Client: My target is a DUF1840 domain-containing protein from unclassified Limnohabitans.

Target sequence: MLYKFKSKATGDLIMLEPQGKHILKLIGKEPGAKGIILPNEILAAIDALNAAVVQEELTIQAAKDASKGEGEDGTAAPKTEGARSISLKQRVVPFIDMLRRAHAEDKEVVWGV

Starting antibody Fv, with each chain numbered sequentially: VH: EVQLEESGGGLVTPGGSLRLSCAASGYDFRYYYASWVRQTPEKRLEWVAFINLGGTKKSYPDTVKGRFTISRDDAKNTLYLQMSSLQSEDTAMYYCTRLEFGGPAYWGRGTTLTVSS VL: QAVVTQESALTTSPGETVTLTCRSSTGAVARGLAANWVQEKPDHLFTGLIGAMGYRHAGVPVRFSGSLIGGKAALTITGAQTEDEAIYFCALSGLYSAVFGGGTKLTVL

In silico complex, binder last:
């Protein structure tokens, strides 16, 4: 299932449902079938996404440092789906660009409509 | 092109107050984090203030917390640093920076603050 | 509070590859995720070179690269040029804060 985000200020942005739900949760929106981000909510949304990206990168680095020691010893070192996963930064950058363009033109961002 | 121009530096006696300004141009200032960084006479760089989008989050190191206040006026593309209870250790060149995701990519030319009796 | 340590001075020659390092007192610095590099040239001219995760800022020559070597952040200049003579600062950043190193004076002879 896909999320399709739309704004009159820019082209549509499509992402997989798990990615879209995660982004909406980070900005404090219910990840429902449809919804809206109003122009006066956009700056807070961008800020929440920037903070979440930095926090995730610091957390990933701490886990790598810990598992580096474990990976050297253990045959059962944790495996991630990193080769199939896209980092949060890669997922949020195009969304932040959409939010910036929408805010500059005083337009909302919507989905499910 | 991105330009940052600081102003408002000068000579102040200990305990005094001063406000620095930074005029931003060549980009839409409201969509970027900003900070103030100072270089001491000993050539050490010190971060002294951070502000997020819209100014809802501000952060300071303990050395200046309670004495310095960062603010932004997005309509005027201007960043401010209000400083009070100034001490000789605050003597430095003060720089306005535009933060890119990951650090201070663009810097102004700085404005000098001297705190002396 | 973390202390960020850099070499005080390094000397290289035009065309050589030189590596500057940056270490935190609180632990290893991984892949430049939280490390940034700033160049200072005469008359207080500061320029951001490398951001987190090795991101090269716009307009920065490709000879500059950021990496992680042996748990330290590293700035590598591949094919140093005489105009690269400058002071280079490492900054280690958290969410809303940064700590700068003491800077490395690079001489290119």
């Amino acid at each position: 299932m896909l999320y399709k985000f739309k704004s009159k200020a820019t082209g549509d942005l499509i992402m997989l449902e798990p990615q879209g739900k995660h982004i909406l949760k980070l900005i404090g929106k219910e990840p429902g079938a449809k919804g809206i981000i109003l122009p006066n909510e956009i700056l807070a949304a961008i800020d929440a996404l920037n903070a979440a990206v930095v926090q995730e990168e610091l957390t990933i680095q701490a886990a790598k440092d810990a598992s580096k020691g474990e990976g050297e010893d253990g045959t059962a070192a944790p495996k991630t789906e990193g080769a199939r996963s896209i980092s949060l930064k890669q997922r949020v950058v195009p969304f932040i660009d959409m939010l910036r363009r929408a805010h500059a033109e005083d337009k909302e961002v919507v989905w499910g409509v | 092109e991105v330009q940052l121009e600081e102003s408002g530096g000068g000579l102040v006696t200990p305990g005094g107050s001063l406000r620095l300004s930074c005029a931003a141009s060549g980009y839409d200032f409201r969509y970027y984090y900003a900070s103030w960084v100072r270089q001491t006479p000993e050539k050490r760089l010190e971060w002294v203030a951070f502000i997020n989008l819209g100014g809802t989050k501000k952060s300071y190191p303990d050395t200046v917390k309670g004495r310095f206040t960062i603010s932004r006026d997005d309509a005027k593309n201007t960043l401010y640093l209000q400083m009070s209870s100034l001490q000789s250790e605050d003597t430095a060149m003060y720089y306005c920076t535009r933060l890119e995701f990951g650090g201070p990519a663009y810097w102004g030319r700085g404005t000098t603050l001297t705190v002396s009796s | 509070q973390a202390v960020v340590t850099q070499e005080s001075a390094l000397t290289t020659s035009p065309g050589e590859t030189v590596t500057l390092t940056c270490r935190s007192s609180t632990g290893a610095v991984a892949r430049g995720l939280a490390a940034n590099w700033v160049q200072e040239k005469p008359d207080h001219l500061f320029t951001g070179l490398i951001g987190a995760m090795g991101y090269r800022h716009a307009g920065v020559p490709v000879r500059f690269s950021g990496s992680l070597i042996g748990g330290k952040a590293a700035l590598t200049i591949t094919g140093a040029q005489t105009e690269d003579e400058a002071i280079y600062f490492c900054a280690l950043s958290g969410l809303y804060s940064a700590v700068f190193g003491g800077g490395t004076k690079l001489t290119v002879l």

Consultant: Every structure and binding effect here is a prediction from modelling, not a measurement.

Client: The first trial combines heavy-chain N52R and F101Y with light-chain A34Y. Keep or toss, binding-wise?

Consultant: Toss; predicted binding worsens. In the parent sequence, heavy-chain N52 hydrogen-bonds to target D47, heavy-chain F101 rests on target K89, and light-chain A34 grazes target L58. All three grow, perhaps crowding the interface, but no reliable pose emerges.

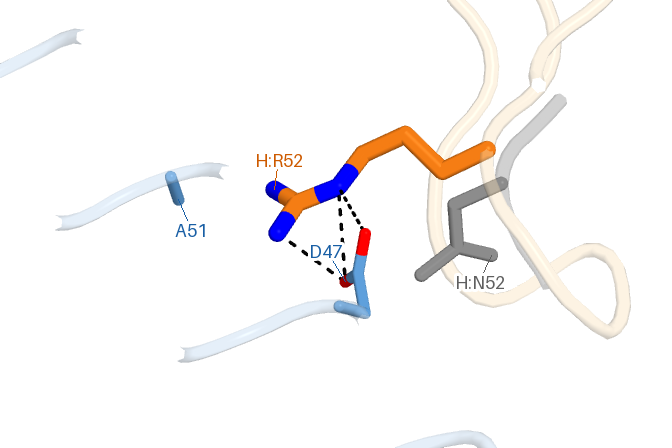
Heavy-chain N52R near target D47 and A51, with the old side chain gray, the new one orange and target residues blue. The close-ups each come from a single predicted structure, whose polar contacts are dashed; the description keeps to bonds found in a majority of the models.

Client: Does heavy-chain F101L reduce affinity?

Consultant: No, predicted affinity rises sharply, and this becomes the parent sequence. Phenylalanine packed against target K89, whereas the smaller leucine only brushes K89 and V54. Those lighter contacts don't explain the gain.

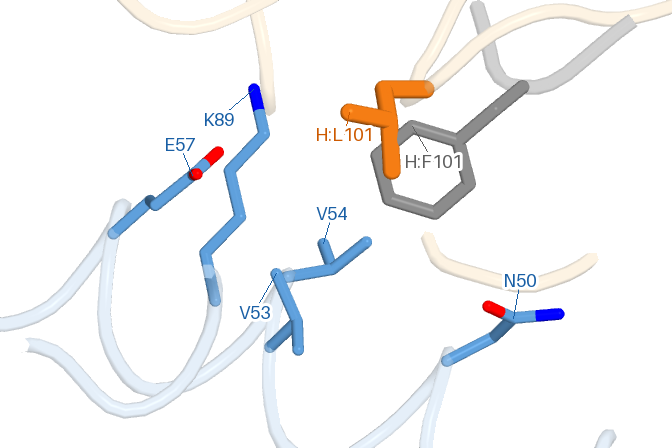
Heavy-chain F101L near target V54 and K89.

Client: Should I expect heavy-chain R30K, L53R and G54N to boost binding?

Consultant: No, expect a steep decline, with no dependable pose. Heavy-chain R30 and G54 only skim the target, but L53 nestles against target I46 and D47, a fit that charged arginine may spoil.

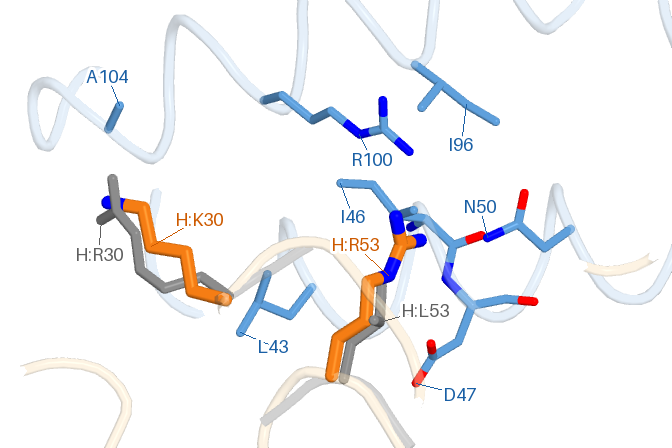
Heavy-chain L53R and R30K, overlaid on the parent pose, near target I46, D47 and A104.

Client: Does heavy-chain G54R with light-chain R31N and G94Y cost us any binding?

Consultant: Yes, a large loss is predicted. Where glycine grazed target L43, arginine packs on L43 and A44 and forms a salt bridge with D47. Light-chain N31 just reaches target Q61, while Y94 finds no stable contact. The pose shifts, and light-chain L95 leaves target A51.

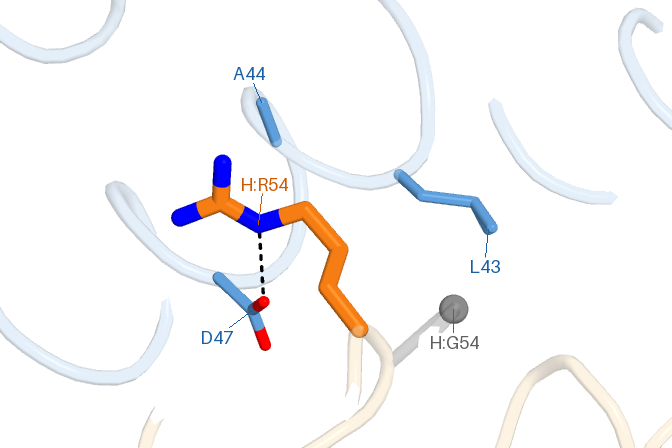
Heavy-chain G54R near target L43, A44 and D47.

Client: Heavy-chain G54R alone: keep or toss?

Consultant: Toss; modelled binding is much worse. Arginine makes the same contacts, the pose shifts again, and heavy-chain Y32 settles against target R100. The contacts don't explain the loss, but a salt bridge evidently guarantees nothing.

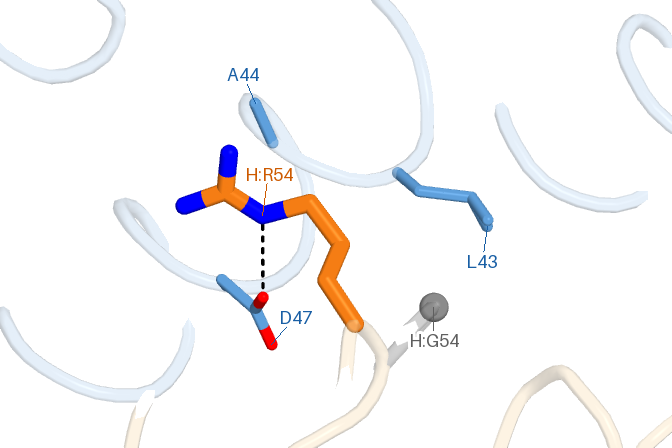
Heavy-chain G54R beside target L43, A44 and D47.

Client: Do light-chain R31N, G54N and S93M reduce affinity?

Consultant: No, computed affinity increases, so all three join the parent sequence. None of the old residues held a steady contact, but N54's amide now hydrogen-bonds to target E57. As the pose moves, the light-chain G70 backbone bonds to target D65, and light-chain L95 stops packing on target V54. The new bonds may help, though no substitution is isolated.

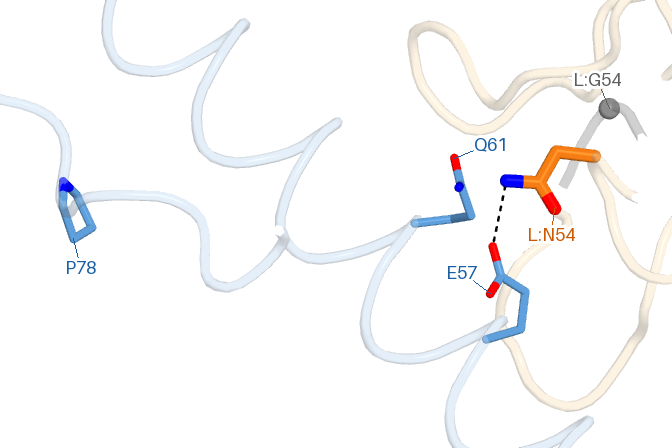
Light-chain G54N near target E57 and Q61.

Client: Should I expect a boost from heavy-chain R30K and L53V with light-chain N54K?

Consultant: No, expect a large drop and no trustworthy pose. Heavy-chain L53 lies against target L43, I46 and D47, which shorter valine may struggle to reach. Light-chain N54's bond to target E57 is also at risk.

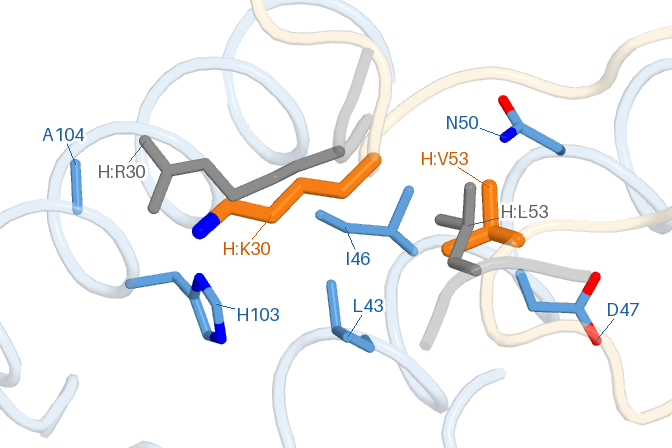
Heavy-chain L53V and R30K near target L43, I46, D47 and H103.

Client: Do heavy-chain Y32T, Y33D and N52S cost us anything?

Consultant: Yes, predicted binding falls heavily, and the pose is unresolved. Y32 grazes target R100, Y33 hydrogen-bonds to target D47 and N50, and N52 also bonds to D47. Shortening all three may dismantle that network.

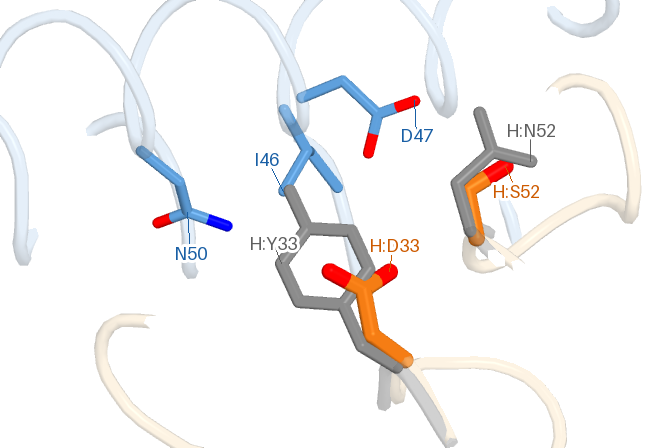
Heavy-chain Y33D and N52S, overlaid on the parent pose, near target D47 and N50.

Client: Heavy-chain R30K, L53E and L101F: keep or toss?

Consultant: Toss; predicted binding is far worse, without a credible pose. Glutamate would put a negative charge where L53 packs beside target D47. L101 only brushes target V53 and V54, and phenylalanine's effect can't be separated out.

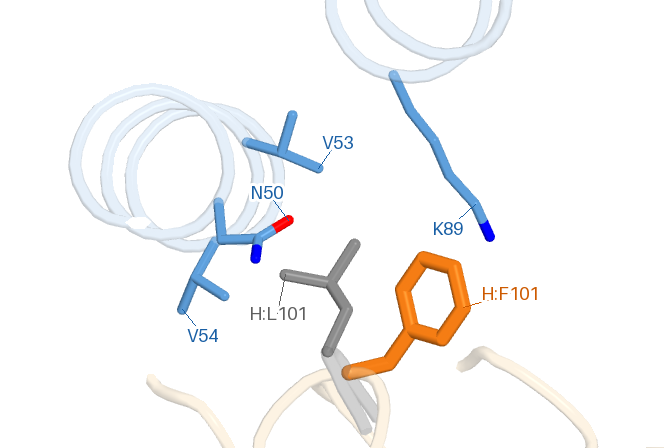
Heavy-chain L101F, overlaid on the parent pose, near target V53 and V54.

Client: Do heavy-chain L53R and L101I with light-chain L33V reduce affinity?

Consultant: Yes, modelled affinity drops sharply, and the placement is uncertain. Heavy-chain L101 and light-chain L33 make only glancing contacts, the latter with target L58, so I suspect the loss of heavy-chain L53's hydrophobic packing.

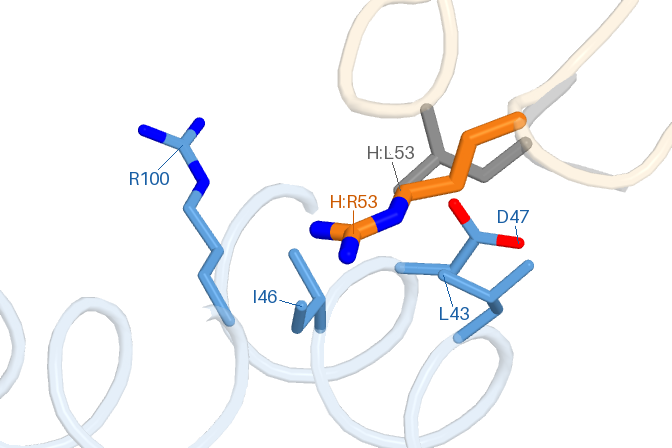
Heavy-chain L53R, overlaid on the parent pose, near target L43, I46 and D47.

Client: Should I expect heavy-chain R30F and L53N with light-chain A34D to boost binding?

Consultant: No, expect a severe decline, with no convincing pose. Heavy-chain R30 skims target H103 and A104. Asparagine probably suits target L43 and I46 less than leucine does, and aspartate brings charge near hydrophobic target V54 and L58.

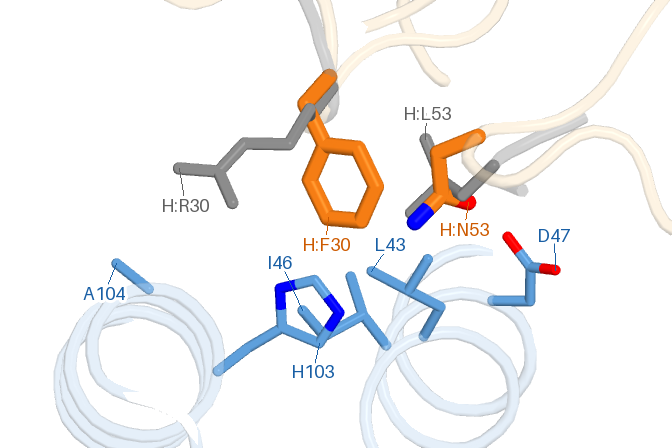
Heavy-chain L53N and R30F, overlaid on the parent pose, near target L43, I46 and H103.

Client: Do heavy-chain Y33E, G54R and L101F cost us any binding?

Consultant: No, a large gain is predicted, making this the parent sequence. F101 packs on target V53, V92 and V93, a hydrophobic patch suited to its ring, where leucine only brushed V53 and V54. Heavy-chain R54 packs on target L43 and A44, with a salt bridge and a backbone hydrogen bond to D47. E33 gives up tyrosine's hydrogen bonds, rests on target N50 and sits near like-charged D47.

The pose shifts: heavy-chain Y32 bonds to target R100 and Y31 packs on A104, while the light chain loses its bonds to target E57 and D65. G54R hurt alone and leucine earlier beat phenylalanine, so the gain probably depends on the combination and its new pose.

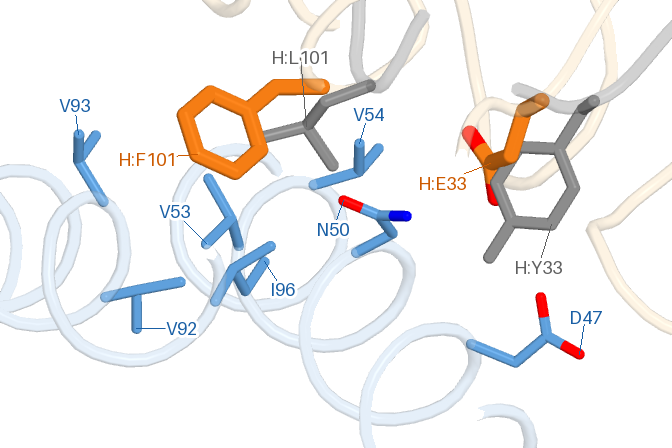
Heavy-chain L101F and Y33E near target D47, N50, V53, V92 and V93.

Client: Heavy-chain T56G: keep or toss?

Consultant: Toss; computed binding worsens greatly. Threonine only grazed target D47, and glycine loses even that. Heavy-chain R54 also stops packing on target A44, while Y31 loses its packing on A104 and backbone bond to R100. Flexible glycine may loosen CDR-H2 and unsettle its neighbours.

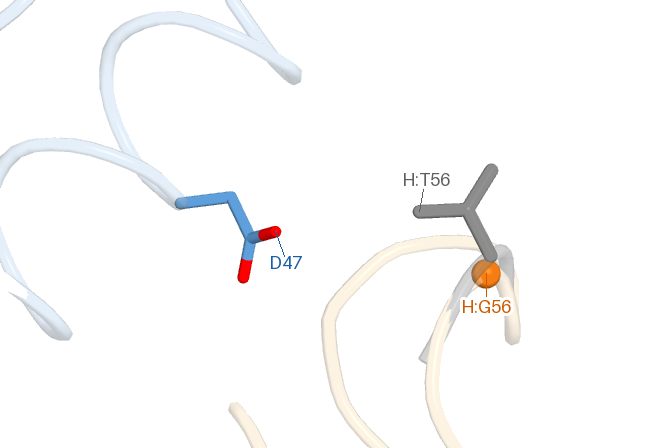
Heavy-chain T56G near target D47.

Client: Do heavy-chain Y31N and E33Q with light-chain M53R reduce affinity?

Consultant: Yes, predicted affinity plunges, leaving no reliable pose. Heavy-chain Y31 packs on target L43, R100, H103 and A104 and hydrogen-bonds to the last three, a span asparagine is unlikely to cover. Light-chain M53's packing on target E57 and Q61 is also at stake. Neutralizing heavy-chain E33 doesn't rescue the set.

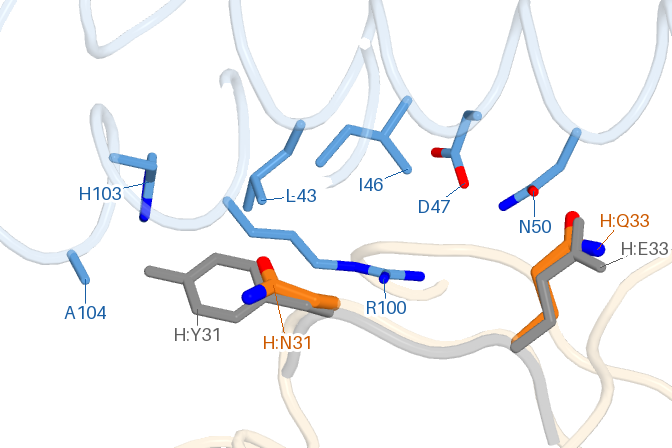
Heavy-chain Y31N and E33Q, overlaid on the parent pose, near target L43, D47, R100 and H103.

Client: Should I expect a boost from heavy-chain Y31W with light-chain N31L and Y96F?

Consultant: No, expect a large decline. Tryptophan keeps several contacts but loses packing on target L43 and H103 and the bond to A104's backbone, suggesting tyrosine's shape and hydroxyl fit better. Light-chain L31 gains a backbone bond to target D65, and F96 grazes target A51 as tyrosine did.

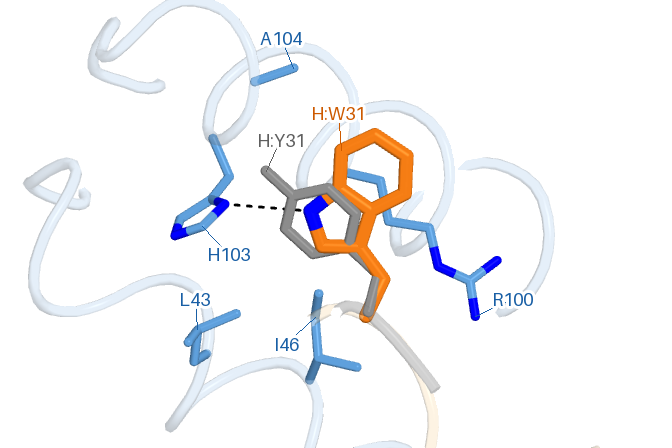
Heavy-chain Y31W near target L43, R100, H103 and A104.

Client: Do heavy-chain R30V, Y32P and G102N cost us anything?

Consultant: Yes, the predicted loss is large. Valine loses arginine's packing on target H103, and proline gives up tyrosine's hydrogen bond and packing with target R100. Heavy-chain Y31 sheds contacts too, perhaps because proline reshapes CDR-H1. N102's new packing on target V54 doesn't compensate.

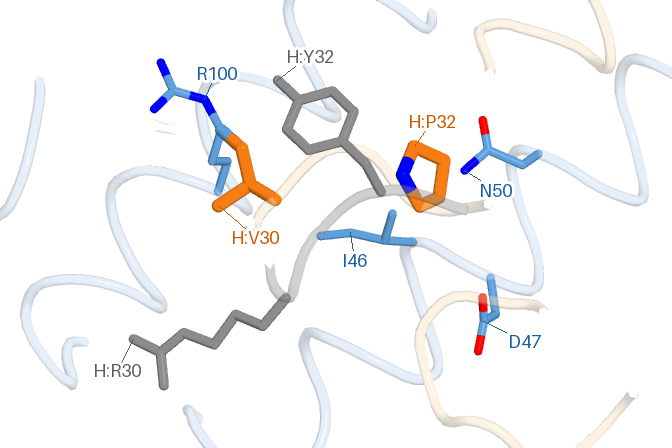
Heavy-chain R30V and Y32P near target N50 and R100, with the old binder overlaid on the new pose.

Client: Heavy-chain Y32R: keep or toss?

Consultant: Toss; modelled binding is far worse, and no pose is dependable. Tyrosine packs against and hydrogen-bonds to target R100, which would probably repel another arginine.

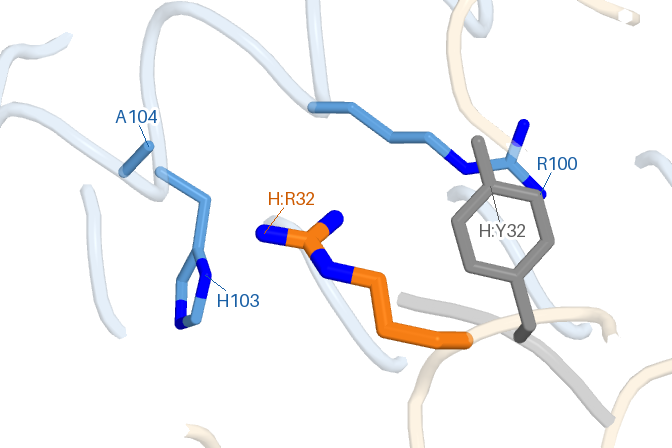
Heavy-chain Y32R near target R100, H103 and A104.

Client: Which design is best overall?

Consultant: The one carrying heavy-chain Y33E and G54R and light-chain R31N, G54N and S93M, with heavy-chain F101 restored. Its interface is confidently modelled, and its predicted binding far exceeds the start's.

Final sequence: VH: EVQLEESGGGLVTPGGSLRLSCAASGYDFRYYEASWVRQTPEKRLEWVAFINLRGTKKSYPDTVKGRFTISRDDAKNTLYLQMSSLQSEDTAMYYCTRLEFGGPAYWGRGTTLTVSS VL: QAVVTQESALTTSPGETVTLTCRSSTGAVANGLAANWVQEKPDHLFTGLIGAMNYRHAGVPVRFSGSLIGGKAALTITGAQTEDEAIYFCALMGLYSAVFGGGTKLTVL

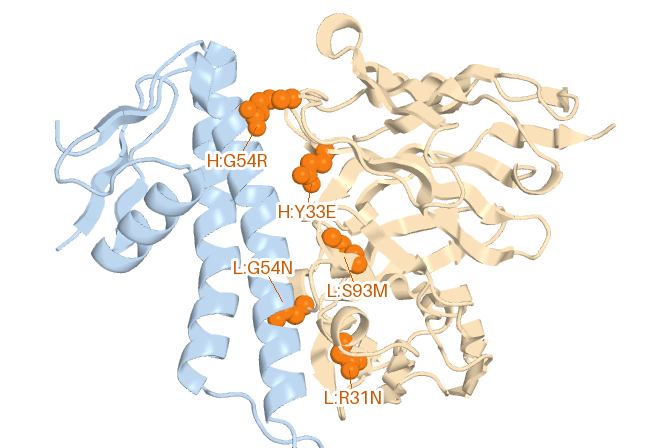
The final complex, with the target pale blue, the binder pale orange and side chains that differ from the start as orange spheres.

Client: So what does this target want from a binder?

Consultant: The predictions favor heavy-chain tyrosines at 31 and 32 against the helix bearing target R100, H103 and A104. Around target I46 and D47, they favor heavy-chain N52 for hydrogen bonding, L53 for hydrophobic packing and T56 for probable loop support. Heavy-chain R54 pairs with target D47 and F101 covers target V53, V92 and V93, but they are favored only as a set with heavy-chain E33. On the light chain, M53 packs on target E57 and Q61, N54 bonds to target K89, and M93 and L95 cover target V54.

Avoid glycine at heavy-chain 56, positive charge facing target R100, and heavy-chain G54R alone. Replacing heavy-chain R30, Y31 or L53 also looks unfavorable, although those substitutions always came with others.